Designing a minibinder against the RlmN N-terminal domain

This site asks a binder to cover aromatic and aliphatic side chains while also satisfying the charged and polar groups among them. The target is a dual-specificity RNA methyltransferase RlmN N-terminal domain-containing protein from a marine sediment metagenome, and the sequence may be just one domain of it. All structures and binding outcomes here come from a prediction model, and none is measured in an assay.

Target sequence: MIIQKEDIKNFTLNELQEEVKNLGVEKYRATQLFDLLYKKGIEDFREMLSLPASFRGLLQENYYINKIELANLSA

Starting design, 90 residues: SLLANLSPEERVEAERLRAAGERLIERKEKGESVKEYISEVVGGDAKSVLSLAVKMELIDEESASLVSDDEILGEIIINIARGLADAEAQ

Predicted complex (target, then binder):
């Protein structure tokens, strides 16, 4: 999957922990990211200022965030 | 280690912020307001909290320089607690 980015919102928290581990990032960062995605609803990795810039960069290179308000649809 | 480069005084502050981060996690899980508690913990010295987080390598200096919101400061304090807990579990 070297050309196509994957939708970050396809992952459960447990799956996200594996994703960040595969990027060489500490597991607790998955919880931080999950909260930013779902509790704050941030739709742009670059706006996640509580994450280090290097991690935001890795996220931007490998994923995108689906904007179509999937959380609202699941309600 | 996240504490390796800290002076004794900085380690005391890191442990204070760790305890605060644990309380913030608990309050958020209960759906309680955190704004006043964050303000109390920071004590008007956001720069000190951010400088410590940078020295612990939890956030880079450039990103820290853009933080001006207590809510983001609270996220950083929570991250101090989570990072230290993860390091202890290693």
């Amino acid at each position: 999957m070297i050309i196509q980015k994957e939708d970050i919102k396809n992952f459960t928290l447990n799956e996200l922990q594996e994703e960040v581990k595969n990027l060489g990032v500490e597991k607790y960062r998955a919880t931080q990211l999950f909260d930013l995605l779902y509790k704050k609803g941030i739709e742009d990795f670059r706006e996640m200022l509580s994450l280090p810039a290097s991690f935001r960069g890795l996220l931007q290179e490998n994923y995108y965030i689906n904007k179509i308000e999937l959380a609202n649809l699941s309600a | 280690s996240l504490l390796a480069n800290l002076s004794p005084e900085e380690r005391v502050e890191a442990e204070r912020l760790r305890a605060a981060g644990e309380r913030l996690i608990e309050r958020k899980e209960k759906g309680e307001s955190v704004k006043e508690y964050i303000s109390e913990v920071v004590g008007g010295d956001a720069k000190s909290v951010l400088s410590l987080a940078v020295k612990m390598e939890l956030i880079d200096e450039e990103s820290a320089s853009l933080v001006s919101d207590d809510e983001i400061l609270g996220e950083i304090i929570i991250n101090i607690a989570r990072g230290l807990a993860d390091a202890e579990a290693q």

Helix 5 of the binder lies along the target's Y28, T31, Q32, D35 and K40 and reaches its loop at L49 and S50. Helix 4 and the loop before it meet the target's R29, L49, S50, A53 and R56. Each round mutates the working design, initially the starting sequence, and is compared with it. Mutations always refer to the binder.

Round 1, V67G+D86E, is strongly disfavored by the calculation. Loop residue V67 only grazes the target's L49, and D86 in helix 5 rests on the target's Y28. The variant has no reliable pose, so it is unclear whether the more flexible loop or the longer acid is responsible.

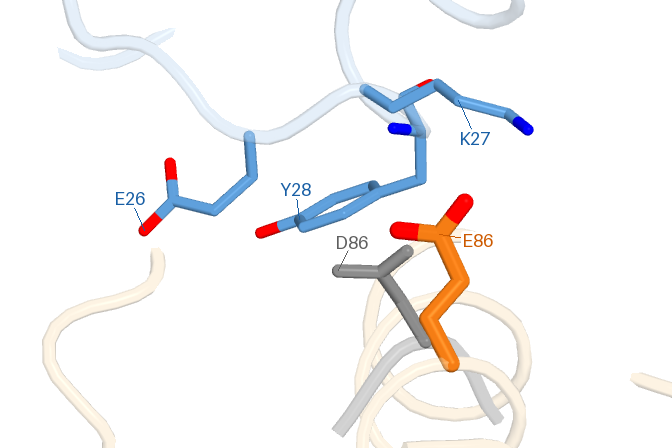
D86E, laid onto the earlier design's pose, near the target's E26, K27 and Y28, with the old side chain gray, the new one orange and target residues blue. Here and below, any dashes link polar atoms that lie close in one sampled model; the text follows the consensus of the predictions, so the two can differ.

In round 2, I59V+E71D, predicted affinity decreases sharply. Loop residue I59 lies against the target's S50, and E71 in helix 5 just reaches the target's K40. Both side chains lose a carbon and may fall short, though the model cannot place the variant with confidence.

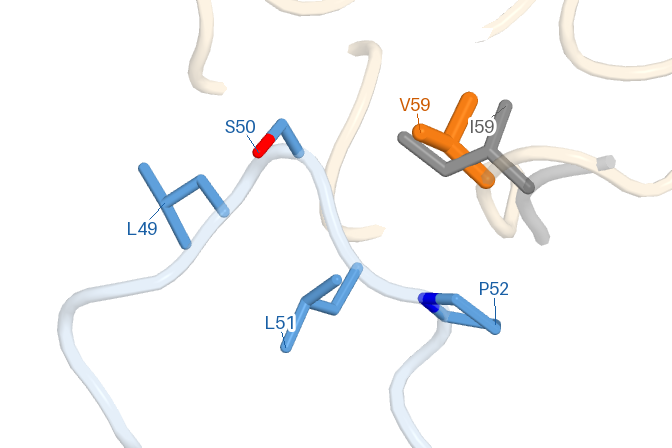
I59V beside the target's L49, S50, L51 and P52.

Round 3, E71A+G83E, is predicted to be highly deleterious, and no dependable pose emerges. It removes an acid near the target's K40 and adds one in helix 5, where glycine skims the target's Y28. A charge could be awkward against that ring.

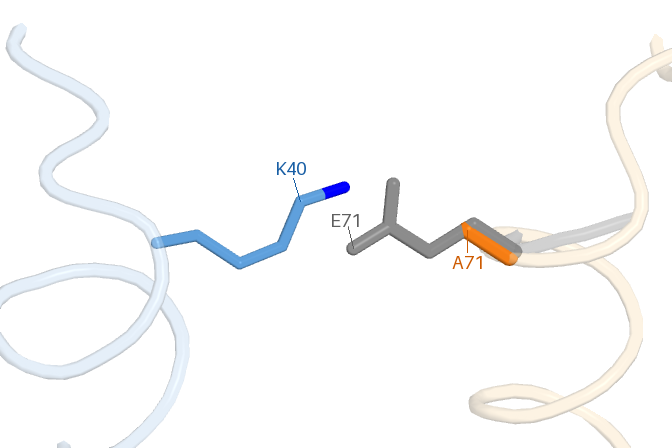
E71A near the target's K40, laid onto the earlier design's pose.

I59E+E71D, in round 4, is predicted to impair binding severely. A carboxylate replaces the hydrocarbon against the target's S50, and the binding mode becomes uncertain. Rounds 2 and 4 share E71D, so neither isolates position 59.

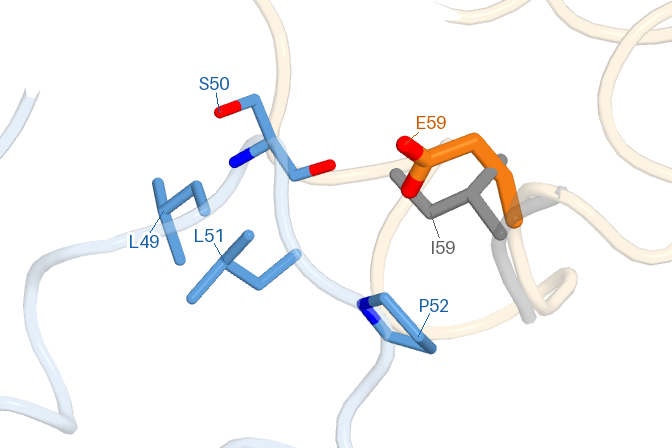
I59E, laid onto the earlier design's pose, with the target's L49 to P52.

With L58I+D60N in round 5, the modelled interface deteriorates greatly and loses any trustworthy pose. In the working design, the backbone of L58 hydrogen-bonds to the target's R29, and D60 to the backbone of the target's A53. Branching nearer the backbone or losing the charge might upset this loop's bonding.

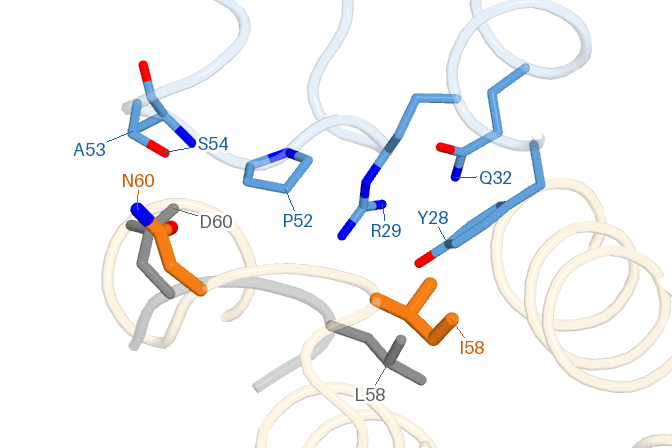
L58I+D60N with the target's Y28, R29, Q32 and P52 to S54.

Round 6 brings N79E+R82V, which the calculation heavily disfavors. In helix 5, N79 leans on the target's Q32, while R82 covers the target's Y28 and T31 and forms a salt bridge with its D35. Valine offers neither that reach nor a polar tip, a plausible cost, but the variant's placement is unresolved.

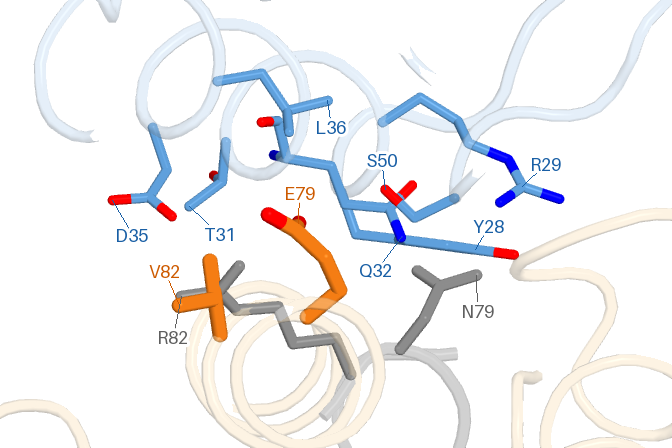
N79E+R82V among the target's Y28, R29, T31, Q32, D35, L36 and S50.

For L66M+E75A in round 7, predicted affinity falls steeply. L66 in helix 4 sits on the target's L49, and E75 in helix 5 pairs with the target's K40 and hydrogen-bonds to its S50. Alanine can make neither polar interaction and methionine is more flexible than leucine, but no credible pose shows which matters.

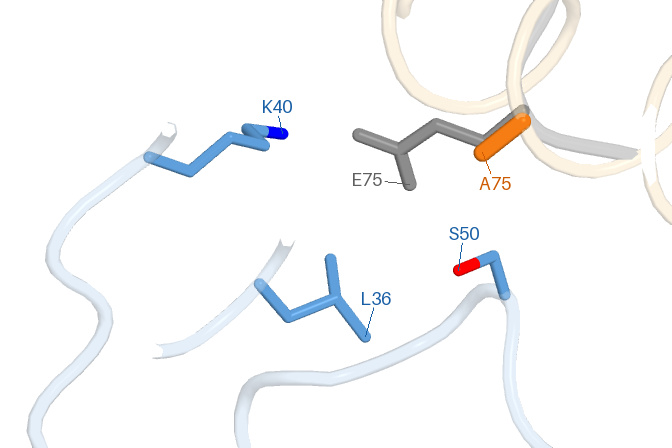
E75A, laid onto the earlier design's pose, near the target's L36, K40 and S50.

Round 8, E13D+A46R, is predicted to impair binding greatly. These positions, in helices 1 and 3, have no steady contact with the target before or after mutation, so the contacts do not explain the result.

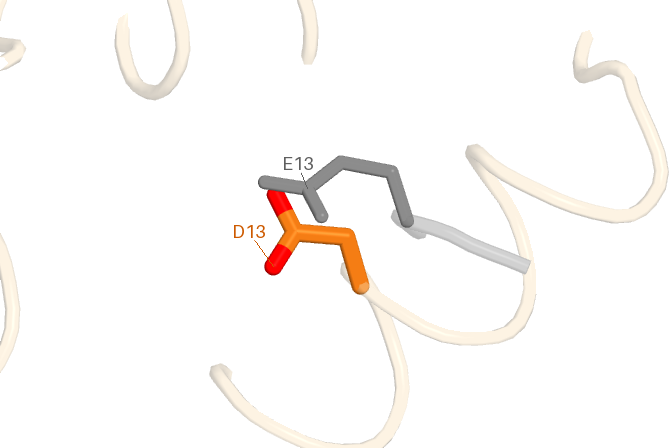
E13D, with no target residue close enough to be drawn.

In round 9, K28E+R82Y, the modelled interface improves. The binder's K28 in helix 1 has no steady contact, whereas E28 forms a salt bridge with the target's K40. The binder's E71 also pairs with that lysine, while E75 gives up its bridge and settles against the target's L36. Y82 lies on the target's T31, Q32 and D35, replacing arginine's salt bridge to D35 with a hydrogen bond. Better charge matching and a broad ring with a polar tip may both help. Both mutations enter the working design.

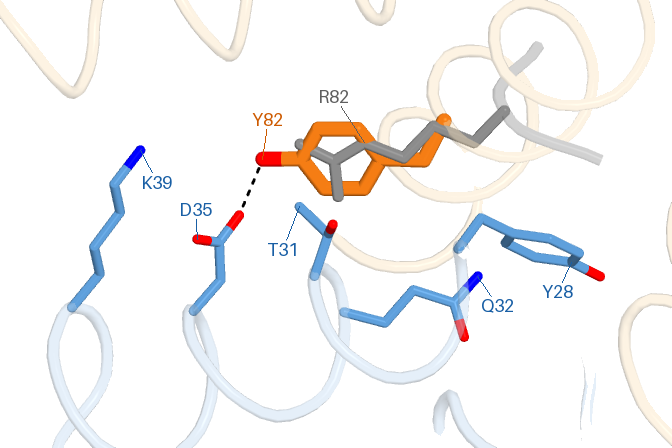
R82Y with the target's Y28, T31, Q32, D35 and K39.

Round 10, I80L+G83A, is predicted to be beneficial. Position 80 in helix 5 has no steady target contact with either side chain. A83 rests on the target's Y28, which glycine only brushes, although the binder's E75 loses its packing against the target's S50. The added methyl probably fills a gap and steadies the helix, but I80L may contribute too. Both are carried forward.

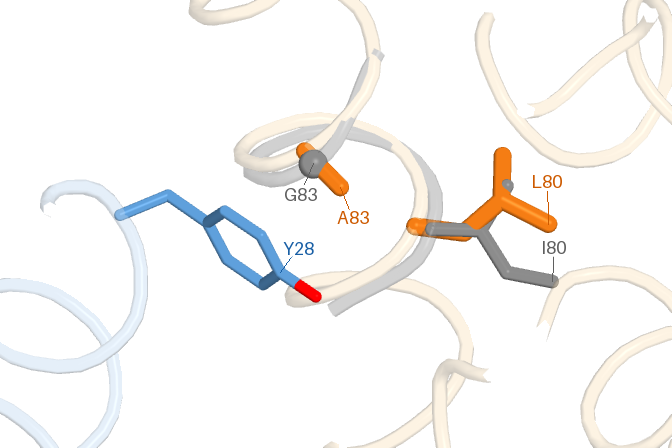
I80L+G83A with the target's Y28.

I59T+N79Q, in round 11, is strongly disfavored by the calculation. T59 only grazes the target's L49 to P52, losing isoleucine's firm contact with S50. Q79 still lies on the target's Y28 and Q32, but hydrogen-bonds to R29 instead of Q32, asparagine's partner in the working design. The binder's D60 gains contact with the target's P52, and S63 a bond to the backbone of its L51, evidently without compensating.

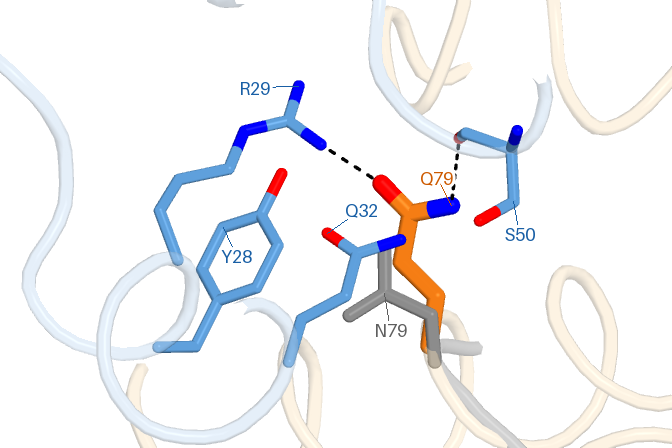
N79Q with the target's Y28, R29, Q32 and S50.

In round 12, E71Y+A83F, predicted affinity decreases. Y71 loses the salt bridge to the target's K40 and finds no steady substitute, while F83 contacts the target's Y28 as alanine already does. The binder's E75 regains packing on the target's S50, but L66 leaves the target's L49. The larger ring apparently cannot offset these losses.

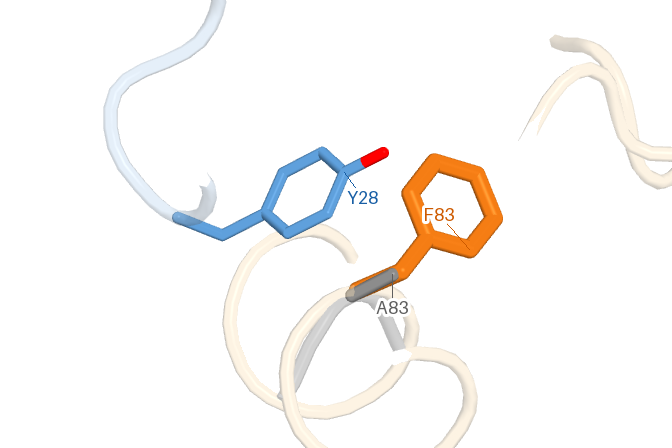
A83F beside the target's Y28.

Round 13, D60I+N79L, is predicted to be severely deleterious. Hydrocarbons replace side chains that hydrogen-bond to the target's A53 backbone and Q32. Leaving those groups unpartnered is a likely cost, though the variant lacks a reliable pose.

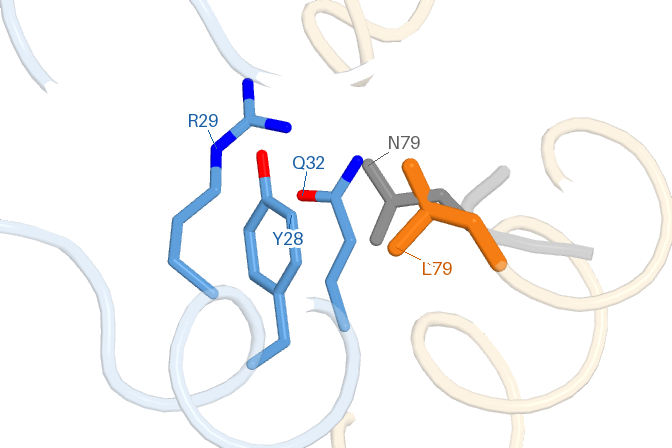
N79L near the target's Y28, R29 and Q32.

With S63V+N79D in round 14, the modelled interface deteriorates drastically, and the binder's position is uncertain. S63 in helix 4 bonds to the target's R56 and A53 backbone, and valine lacks its hydroxyl. Aspartate keeps asparagine's shape but cannot donate a hydrogen bond, which may matter beside the target's Q32.

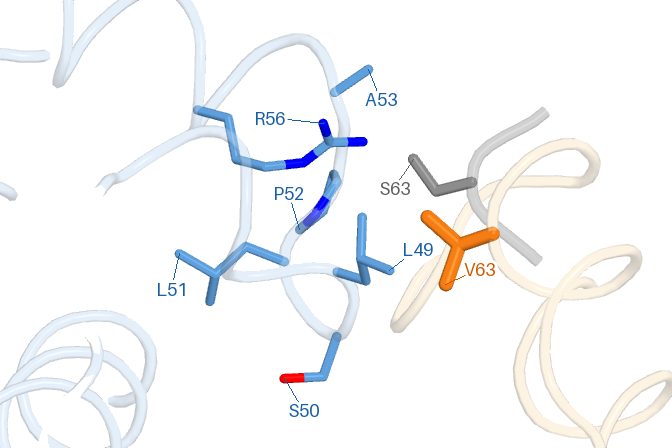
S63V with the target's L49 to A53 and R56.

Round 15, I59V+E75A, is predicted to impair binding substantially. V59 makes only glancing contact with the target's L49, S50 and P52. A75 loses glutamate's packing on the target's L36 and K40 and its hydrogen bond to S50. Both smaller residues appear to loosen the hold on that serine.

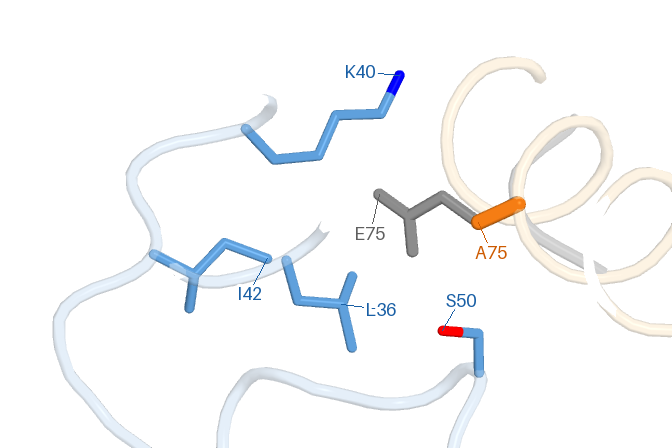
E75A with the target's L36, K40, I42 and S50.

V67L+E75D, in round 16, is disfavored by the calculation. L67 gains firm contact with the target's L49, but the binder's L66 loses it. D75 forms a salt bridge with the target's K40 while giving up L36 and S50, which suggests that length matters here as well as charge.

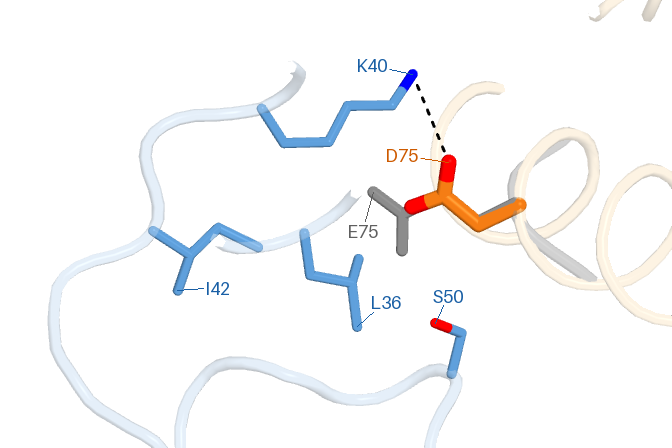
E75D with the target's L36, K40, I42 and S50.

For I72L+A83E in round 17, predicted affinity drops sharply, with no convincing pose. I72 in helix 5 fits against the target's L49 and S50, where leucine's different branching may fit poorly. As in round 3, glutamate would put a charge by the target's Y28.

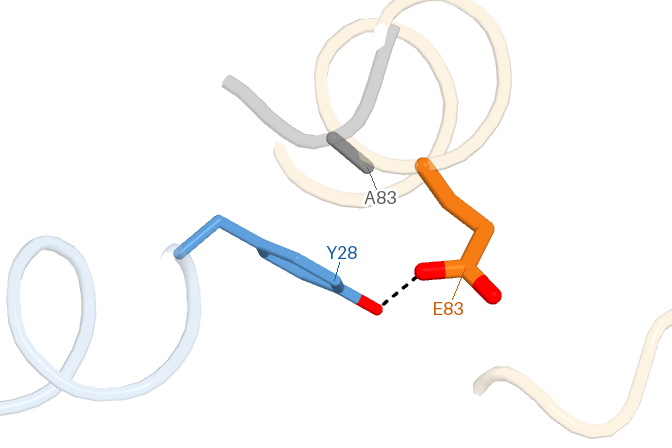
A83E beside the target's Y28.

The best design overall is the working design from round 10, carrying K28E+I80L+R82Y+G83A. Its modelled interface is confident, and the calculation strongly favors it over the start.

Final design: SLLANLSPEERVEAERLRAAGERLIEREEKGESVKEYISEVVGGDAKSVLSLAVKMELIDEESASLVSDDEILGEIIINLAYALADAEAQ

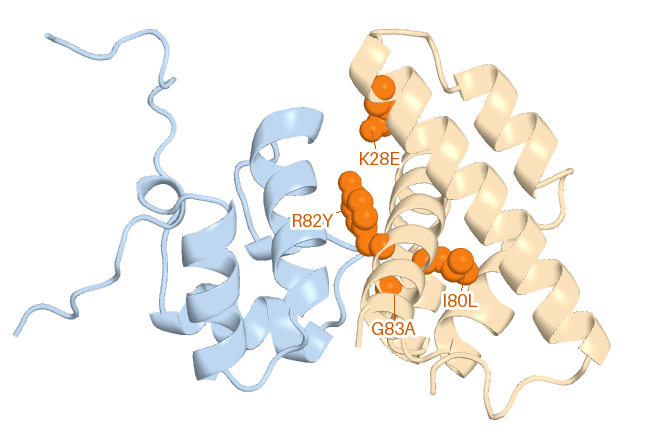
The final complex, with the target pale blue, the binder pale orange and side chains that differ from the start as orange spheres.

Because mutations come in pairs, preferences at single positions are inferences. The predictions favor glutamates at binder positions 28 and 71 to pair with the target's K40, and another at 75, long enough to span the target's L36, K40 and S50. They favor aliphatic I59, L66, I72 and I76 around the target's L49 and S50. Along the target's helix from Y28 to D35, the favored binder residues are a short amide at 79, tyrosine at 82, alanine at 83 and the original D86. The binder's backbone at 57 and 58 bonds to the target's R29, while the small polar D60 and S63 hold the target's A53 backbone, with S63 also reaching R56.

The predictions argue against shrinking I59 or making it polar, shortening E71 or E75, replacing N79, making D60 or S63 hydrophobic, and placing an acid or a bulky ring at 83. Even positions with no steady target contact cannot be assumed free to change.